# Side-chain swaps in an antibody Fv against a Bacteroidota carrier domain-containing protein

Target, a carrier domain-containing protein from Bacteroidota: MERKEIMAELEKIFAEALQEEQVTLTDETTAADVEGWDSVSNMIIISEVEKHFGLKLKLREIIRMKNVGALCDLIVEKTNK

Starting Fv, with heavy (H:) and light (L:) chains each numbered sequentially: VH: QVQLVQSGAEVKKPGASVKVSCKASGYTFTSHKIHWVRQAPGQGLEWMGYIRPNNGDTSYHQNFKDRVTMTRDTSISTAYMELSRLRSDDTAVYYCARLRIKLSPDPNPGIWGQGTTVTVSS VL: DIVMSQSPSSLSASVGDRVTITCKSSQSLHYLFNNLDLLAWYQQKPGKSPKLLIYWASTRASGVPDRFSGSGSGTDFTLTISSLQPEDFATYYCQQYKSPYTFGQGTKLEIK

This is the structural model for those sequences.
């Protein structure tokens, strides 16, 4: 799956979890940049990412993600197996 | 500690424009949308729109989209709402607010500015 | 827009009375992931900014007396004041924060 396509699917997941009409994401986007992205909604978003892409993220991977780009990199890695 | 402090009252003539400011303090300005809500004398609350301060994205209610412009200056943590082609029925108190309620514990839910009275008369 | 309809538009009651205000939304306000509803109640006194009373339909904001309670889910919501006090004279608004945000038209509570 192409990185651009993964980002588009992430925008849909974020928008639904955060109850927004749309959310614009970049590789540099952090929780500080997105209203409503807190520790609780983060776990909801992660759960939806796992379900949507058919993958599992380790706790260590979740804790170490600093931005959306890191999440996107993990999805690319785990879906190209 | 979290505050939204608005500019002072304005008196305008029909056809003019007004620009109201909303200065945020006590939190990271770019982390929350700033909503604008107005209230005409004796009337209810009317949502006008919001701005996302981190990127400047806006969403305007259909009733205002051709006359309202919302902007911000992140260097001074200030949002602005400008309403053009003023009419007498634009006379109202204009509020800025943070309206989002977090899923996590939130010590500052529902923060409103003090309101700015705009009077439009000939 | 999600339309918010409040009832009644106004009411009069005596100190100590139980007061009920209803709010209906044109769409479900349910937040699918946490079984919560994206509805708030505000109190506004003349000349003042609105004050948040209830969020997530039933959660009292900090410092709000326990005589205020919210209930309901989906499209039908209720604010209850269990023993009306003189300081409760105000206008009450429901508000949805699903997107875009809208307010009910308000309920003016007068104390006899």
């Amino acid at each position: 799956m192409e990185r651009k396509e993964i980002m588009a699917e992430l925008e849909k997941i974020f928008a639904e979890a955060l109850q927004e009409e749309q959310v614009t994401l970049t590789d540099e986007t952090t929780a500080a940049d997105v209203e409503g992205w807190d520790s609780v909604s983060n776990m909801i978003i992660i759960s939806e990412v796992e379900k949507h892409f058919g993958l599992k993220l380790k706790l260590r991977e979740i804790i170490r993600m600093k931005n959306v780009g890191a999440l996107c990199d993990l999805i690319v890695e785990k879906t190209n197996k | 500690q979290v505050q939204l402090v608005q500019s002072g009252a304005e008196v305008k003539k029909p056809g003019a424009s007004v620009k109201v400011s909303c200065k945020a303090s006590g939190y990271t300005f770019t982390s929350h949308k700033i909503h604008w809500v107005r209230q005409a004398p004796g009337q209810g609350l009317e949502w006008m729109g919001y701005i996302r301060p981190n990127n400047g994205d806006t969403s305007y209610h259909q009733n205002f989209k051709d006359r309202v412009t919302m902007t911000r200056d992140t260097s001074i943590s200030t949002a602005y709402m400008e309403l053009s082609r003023l009419r007498s029925d634009d006379t109202a108190v204009y509020y800025c607010a943070r309206l989002r309620i977090k899923l996590s514990p939130d010590p500052n839910p529902g923060i409103w500015g003090q309101g700015t009275t705009v009077t439009v008369s000939s | 827009d999600i339309v918010m309809s409040q009832s009644p538009s106004s009411l009069s009651a005596s100190v100590g009375d139980r007061v009920t205000i209803t709010c209906k939304s044109s769409q479900s306000l349910h937040y699918l992931f946490n079984n919560l509803d994206l509805l708030a109640w505000y109190q506004q006194k003349p000349g003042k900014s609105p004050k948040l009373l209830i969020y997530w339909a039933s959660t009292r904001a900090s410092g709000v007396p326990d005589r205020f309670s919210g209930s309901g889910s989906g499209t039908d919501f209720t604010l209850t004041i269990s023993s009306l006090q003189p300081e409760d004279f105000a206008t009450y608004y429901c508000q949805q924060y699903k997107s875009p945000y809208t307010f009910g038209q308000g309920t003016k509570l007068e104390i006899k």

All structures and outcomes described here are computed predictions, and none has been checked by experiment.

## Step 1: H:p.Lys33Arg

The swap H:p.Lys33Arg in CDR-H1 scores below the starting design, which serves as the baseline. The lysine forms salt bridges with target Glu20 and Glu35, and its backbone hydrogen-bonds to Glu35. The arginine variant cannot be placed reliably on the target, suggesting that positive charge alone is not enough here.

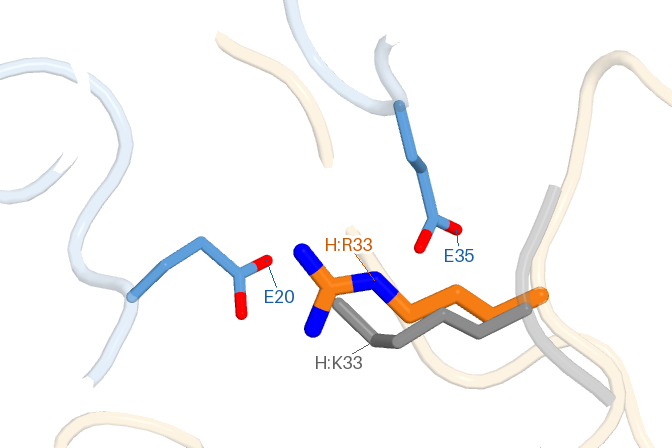
H:p.Lys33Arg laid onto the earlier design's pose, with the old side chain gray, the new one orange, and target Glu20 and Glu35 blue. In every panel, a dashed line is a polar contact in that particular model; the description keeps to bonds found in a majority of the models.

## Step 2: L:p.Leu38Pro

Predicted affinity falls sharply with L:p.Leu38Pro in CDR-L1. The leucine rests against target Gln19, whereas the proline variant yields no dependable model of the complex. Proline may both remove that packing and distort the loop, and the baseline keeps leucine.

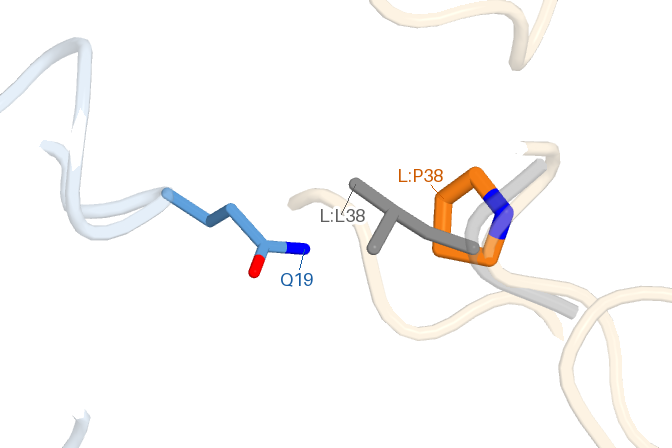
L:p.Leu38Pro beside target Gln19.

## Step 3: H:p.His32Arg

With H:p.His32Arg in CDR-H1, predicted affinity is essentially unchanged. Both side chains lie against target Glu35, and arginine adds a salt bridge to it. The extra charge may bring little because H:Lys33 already pairs with this glutamate. Histidine stays.

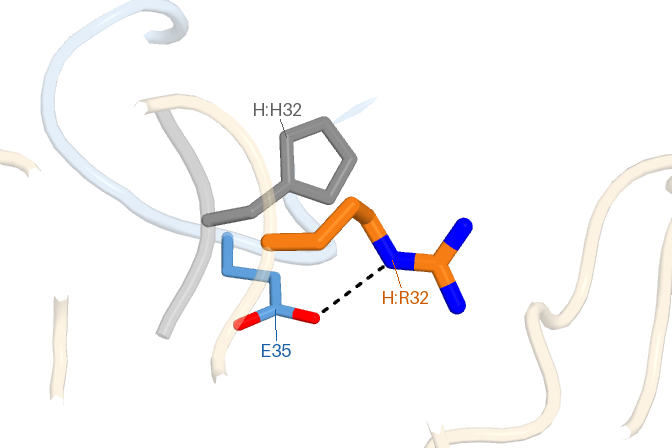
H:p.His32Arg beside target Glu35.

## Step 4: H:p.Arg100Asn

The CDR-H3 swap H:p.Arg100Asn makes a far poorer predicted binder and is dropped. Arginine hydrogen-bonds to the backbone of target Leu18, pairs with target Glu20 and presses against target Glu35. Asparagine, short and neutral, probably cannot span these partners, and no reliable binding mode emerges.

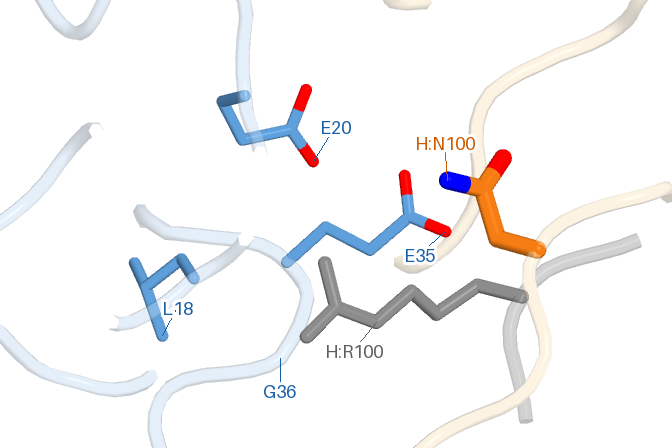
H:p.Arg100Asn with target Leu18, Glu20, Glu35 and Gly36.

## Step 5: H:p.Arg100Ala

At the same position, H:p.Arg100Ala scores far below the baseline. Alanine has nothing to replace the salt bridge or the hydrogen bond, and the complex is again uncertain. Both replacements point to a need for arginine's reach and charge, so it is retained.

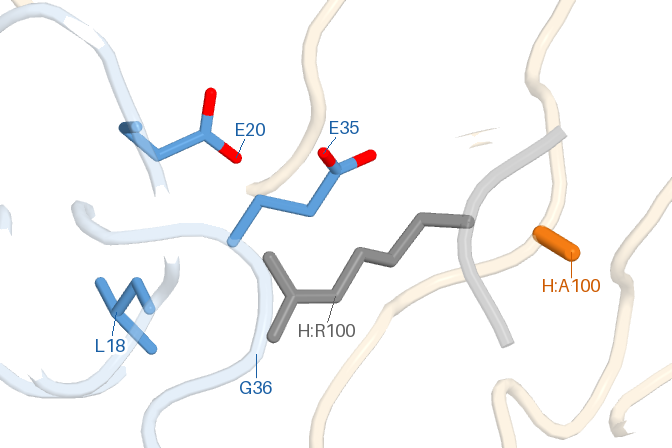
H:p.Arg100Ala with target Leu18, Glu20, Glu35 and Gly36.

## Step 6: H:p.Arg52Lys

In CDR-H2, H:p.Arg52Lys scores about level with the baseline. Lysine reproduces arginine's salt bridge with target Glu20 and its hydrogen bond to the backbone of target Gln22, which plausibly explains the tie. The swap is not carried forward.

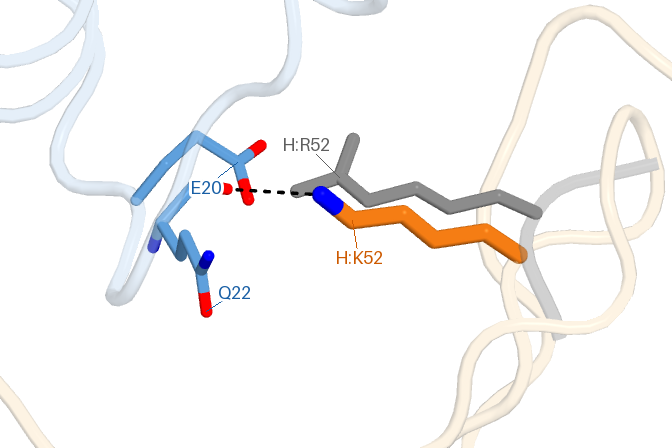
H:p.Arg52Lys near target Glu20 and Gln22.

## Step 7: H:p.Arg52Tyr

Predicted affinity rises with H:p.Arg52Tyr, and this variant becomes the baseline. Tyrosine gives up the contacts with target Glu20 and Gln22 and instead lies along target Asp33, Val34 and Glu35, hydrogen-bonding to their backbone. Nearby, H:Asn54 moves its hydrogen bond from the backbone of target Asp33 to the side chain, and H:His32 loses contact with target Glu35. A hydroxyl-bearing ring fitted to this loop appears to be worth more than another charge near target Glu20, which has other partners.

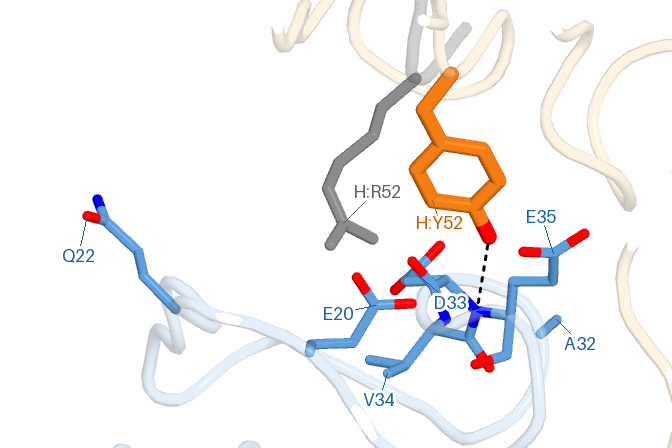
H:p.Arg52Tyr with target Glu20, Gln22 and Ala32 through Glu35.

## Step 8: H:p.Leu103Arg

Introducing H:p.Leu103Arg into CDR-H3 leaves predicted affinity much lower. Leucine sits against Val40 and Ser41 on a target helix, while the arginine variant has no trustworthy placement. A long, charged side chain is probably ill suited to this partly nonpolar surface. The baseline is unchanged.

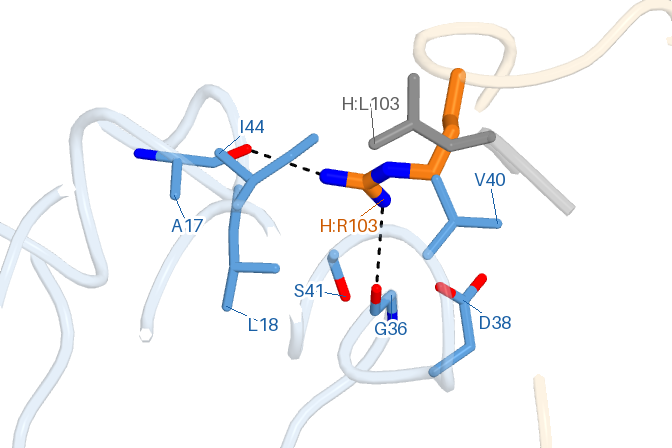
H:p.Leu103Arg among target Ala17, Leu18, Gly36, Asp38, Val40, Ser41 and Ile44.

## Step 9: H:p.Lys33Glu

The charge reversal H:p.Lys33Glu gives a poorer predicted binder, so lysine remains. The backbone hydrogen bond and packing with target Glu35 survive, but a negative charge now lies close to target Glu20 and Glu35. H:Tyr52 trades its hydrogen bonds along the target loop for a bond to the backbone of target Ala32. New hydrogen bonds from H:His32 to target Glu35 and from H:Tyr50 to target Glu20 apparently fail to offset the likely repulsion and lost ion pairing.

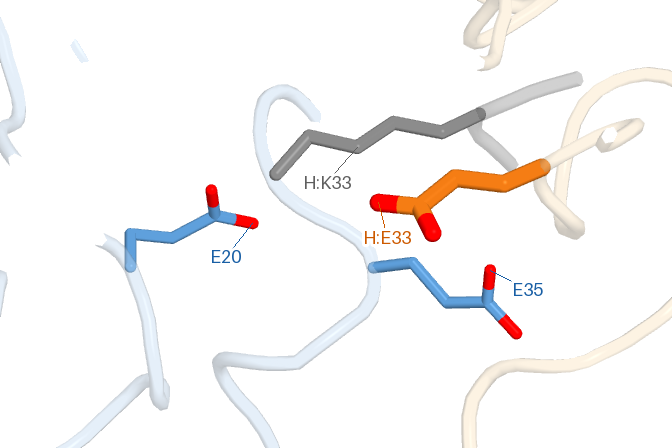
H:p.Lys33Glu near target Glu20 and Glu35.

## Step 10: H:p.Lys102His

The variant carrying H:p.Lys102His in CDR-H3 scores below the baseline and is set aside. Lysine only grazes target Asp38, whereas histidine hydrogen-bonds to target Glu35 and contacts both it and Gly36. H:Asn54 loses its hydrogen bond to target Asp33, but the contacts do not clearly explain the decline.

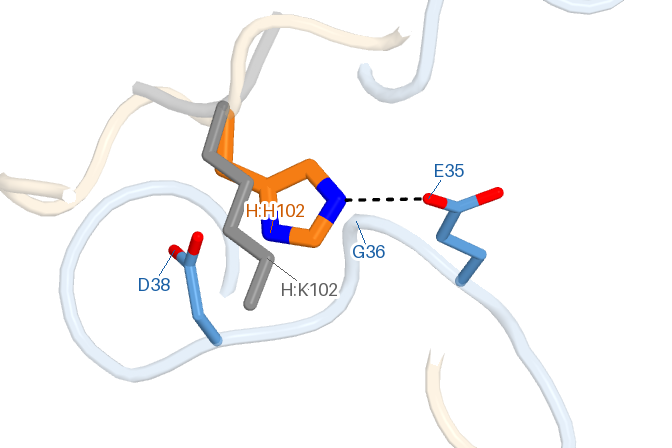
H:p.Lys102His with target Glu35, Gly36 and Asp38.

## Step 11: L:p.Leu32Lys

The CDR-L1 swap L:p.Leu32Lys produces a better predicted binder and joins the baseline. Leucine merely leans on target Glu16, while lysine forms a salt bridge with this helical residue. Matching the acid with a positive charge is the likely source of the gain, even though L:Tyr31 loses its packing against target Ile44 in this model.

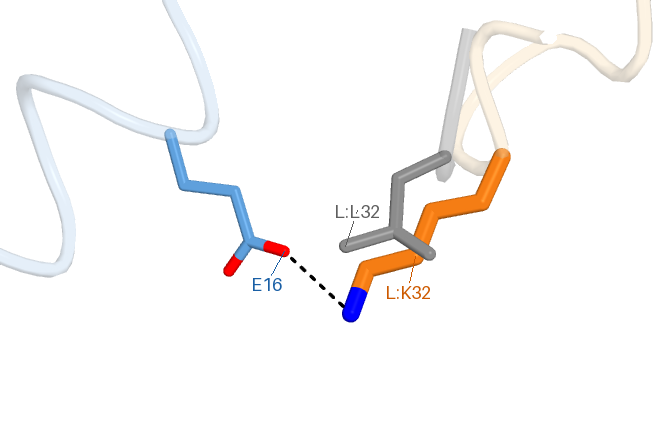
L:p.Leu32Lys beside target Glu16.

## Step 12: L:p.Leu38Phe

With L:p.Leu38Phe, predicted affinity is higher, and the swap is kept. Like leucine, phenylalanine rests against target Gln19, and its flat ring may cover the glutamine better. The heavy chain also adjusts. H:Ser31 gains a hydrogen bond to the backbone of target Ala32, and the backbones of H:Leu103 and H:Ser104 gain bonds to target Asp38. Meanwhile, H:Tyr52 stops packing against target Asp33 and Val34, as does H:Asn54 against Asp33. Part of the benefit may therefore be indirect.

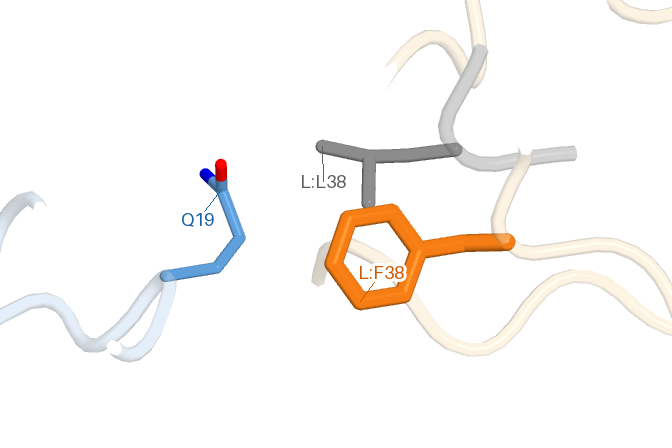
L:p.Leu38Phe beside target Gln19.

## Step 13: L:p.Phe38Gln

Predicted affinity falls when L:p.Phe38Gln replaces the ring. Glutamine still contacts target Gln19 and adds a hydrogen bond to it. However, H:Ser31 loses its bond to target Ala32, and H:Tyr52 shifts hydrogen bonding from the backbone of target Asp33 and Val34 to that of Ala32, while regaining packing on Asp33 and Val34. Broad nonpolar contact seems to serve this position better than a polar bond, and phenylalanine stays.

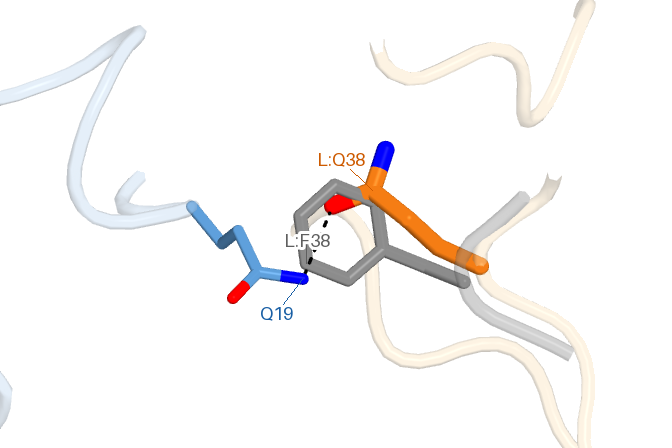
L:p.Phe38Gln beside target Gln19, with the old binder laid onto the new pose.

## Step 14: H:p.Asn54Lys

The CDR-H2 swap H:p.Asn54Lys leaves predicted affinity about where it is and is not adopted. Asparagine scarcely reaches target Asp33, whereas lysine lies against it and forms a salt bridge. That gain may be cancelled by the loss of the hydrogen bond from H:Ser31 to target Ala32.

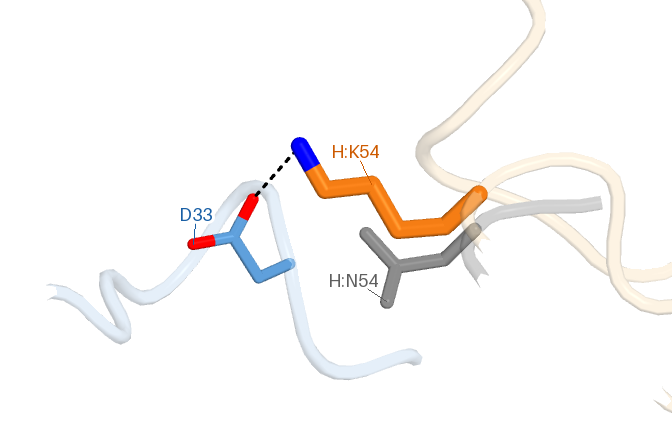
H:p.Asn54Lys beside target Asp33.

## Step 15: H:p.Ser104His

In CDR-H3, H:p.Ser104His scores far below the baseline, and serine is retained. Serine sits against target Asp38 and bonds to it through its own backbone. Histidine substitutes a side-chain hydrogen bond and also touches target Val40, but the backbone bond from H:Leu103 to target Asp38 disappears, as does the bond from H:Ser31 to target Ala32. Although H:Tyr52 regains contact with target Asp33, the bulkier residue probably disturbs the close fit of CDR-H3.

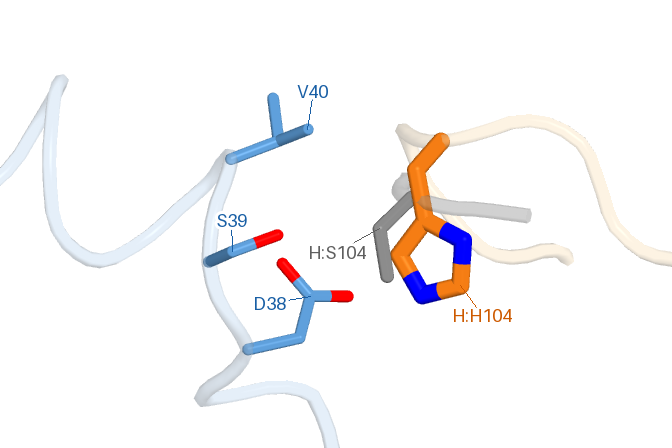
H:p.Ser104His with target Asp38, Ser39 and Val40.

## Combined swaps: H:p.Arg52Tyr, L:p.Leu32Lys and L:p.Leu38Phe

The best design is the baseline from step 12, which carries these three swaps. It is a far better predicted binder than the starting Fv, and its interface is modelled with confidence.

Final sequence: VH: QVQLVQSGAEVKKPGASVKVSCKASGYTFTSHKIHWVRQAPGQGLEWMGYIYPNNGDTSYHQNFKDRVTMTRDTSISTAYMELSRLRSDDTAVYYCARLRIKLSPDPNPGIWGQGTTVTVSS VL: DIVMSQSPSSLSASVGDRVTITCKSSQSLHYKFNNLDFLAWYQQKPGKSPKLLIYWASTRASGVPDRFSGSGSGTDFTLTISSLQPEDFATYYCQQYKSPYTFGQGTKLEIK

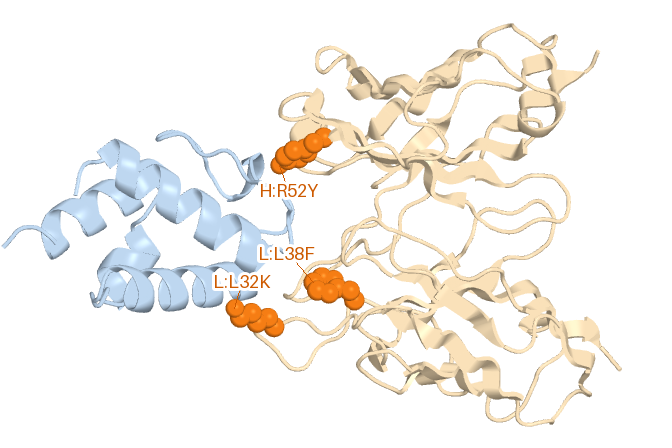
The whole final complex, with the target pale blue, the binder pale orange and the side chains that differ from the start as orange spheres.

The predictions favor positive charges at specific points on this acidic surface: H:Lys33 and H:Arg100 at target Glu20, and L:Lys32 at target Glu16. They also favor aromatic rings, with H:Tyr52 bonding to the target backbone from Asp33 to Glu35 and L:Phe38 covering target Gln19. In CDR-H3, they prefer nonpolar H:Leu103 against target Val40 and Ser41, next to small H:Ser104, with both backbones bonded to target Asp38. L:Tyr31 and L:Phe33 add packing around target Ala17 and Ile44, though no step varies them.

The swaps most worth avoiding, by these predictions, are a short neutral residue in place of H:Arg100, arginine at H:Leu103, histidine at H:Ser104 and proline at L:Phe38. Arginine or glutamate at H:Lys33, histidine at H:Lys102 and glutamine at L:Phe38 also lower predicted affinity. Extra salt bridges made by replacing H:His32 or H:Asn54 bring no clear predicted benefit, so a new contact is best judged together with what it duplicates or displaces.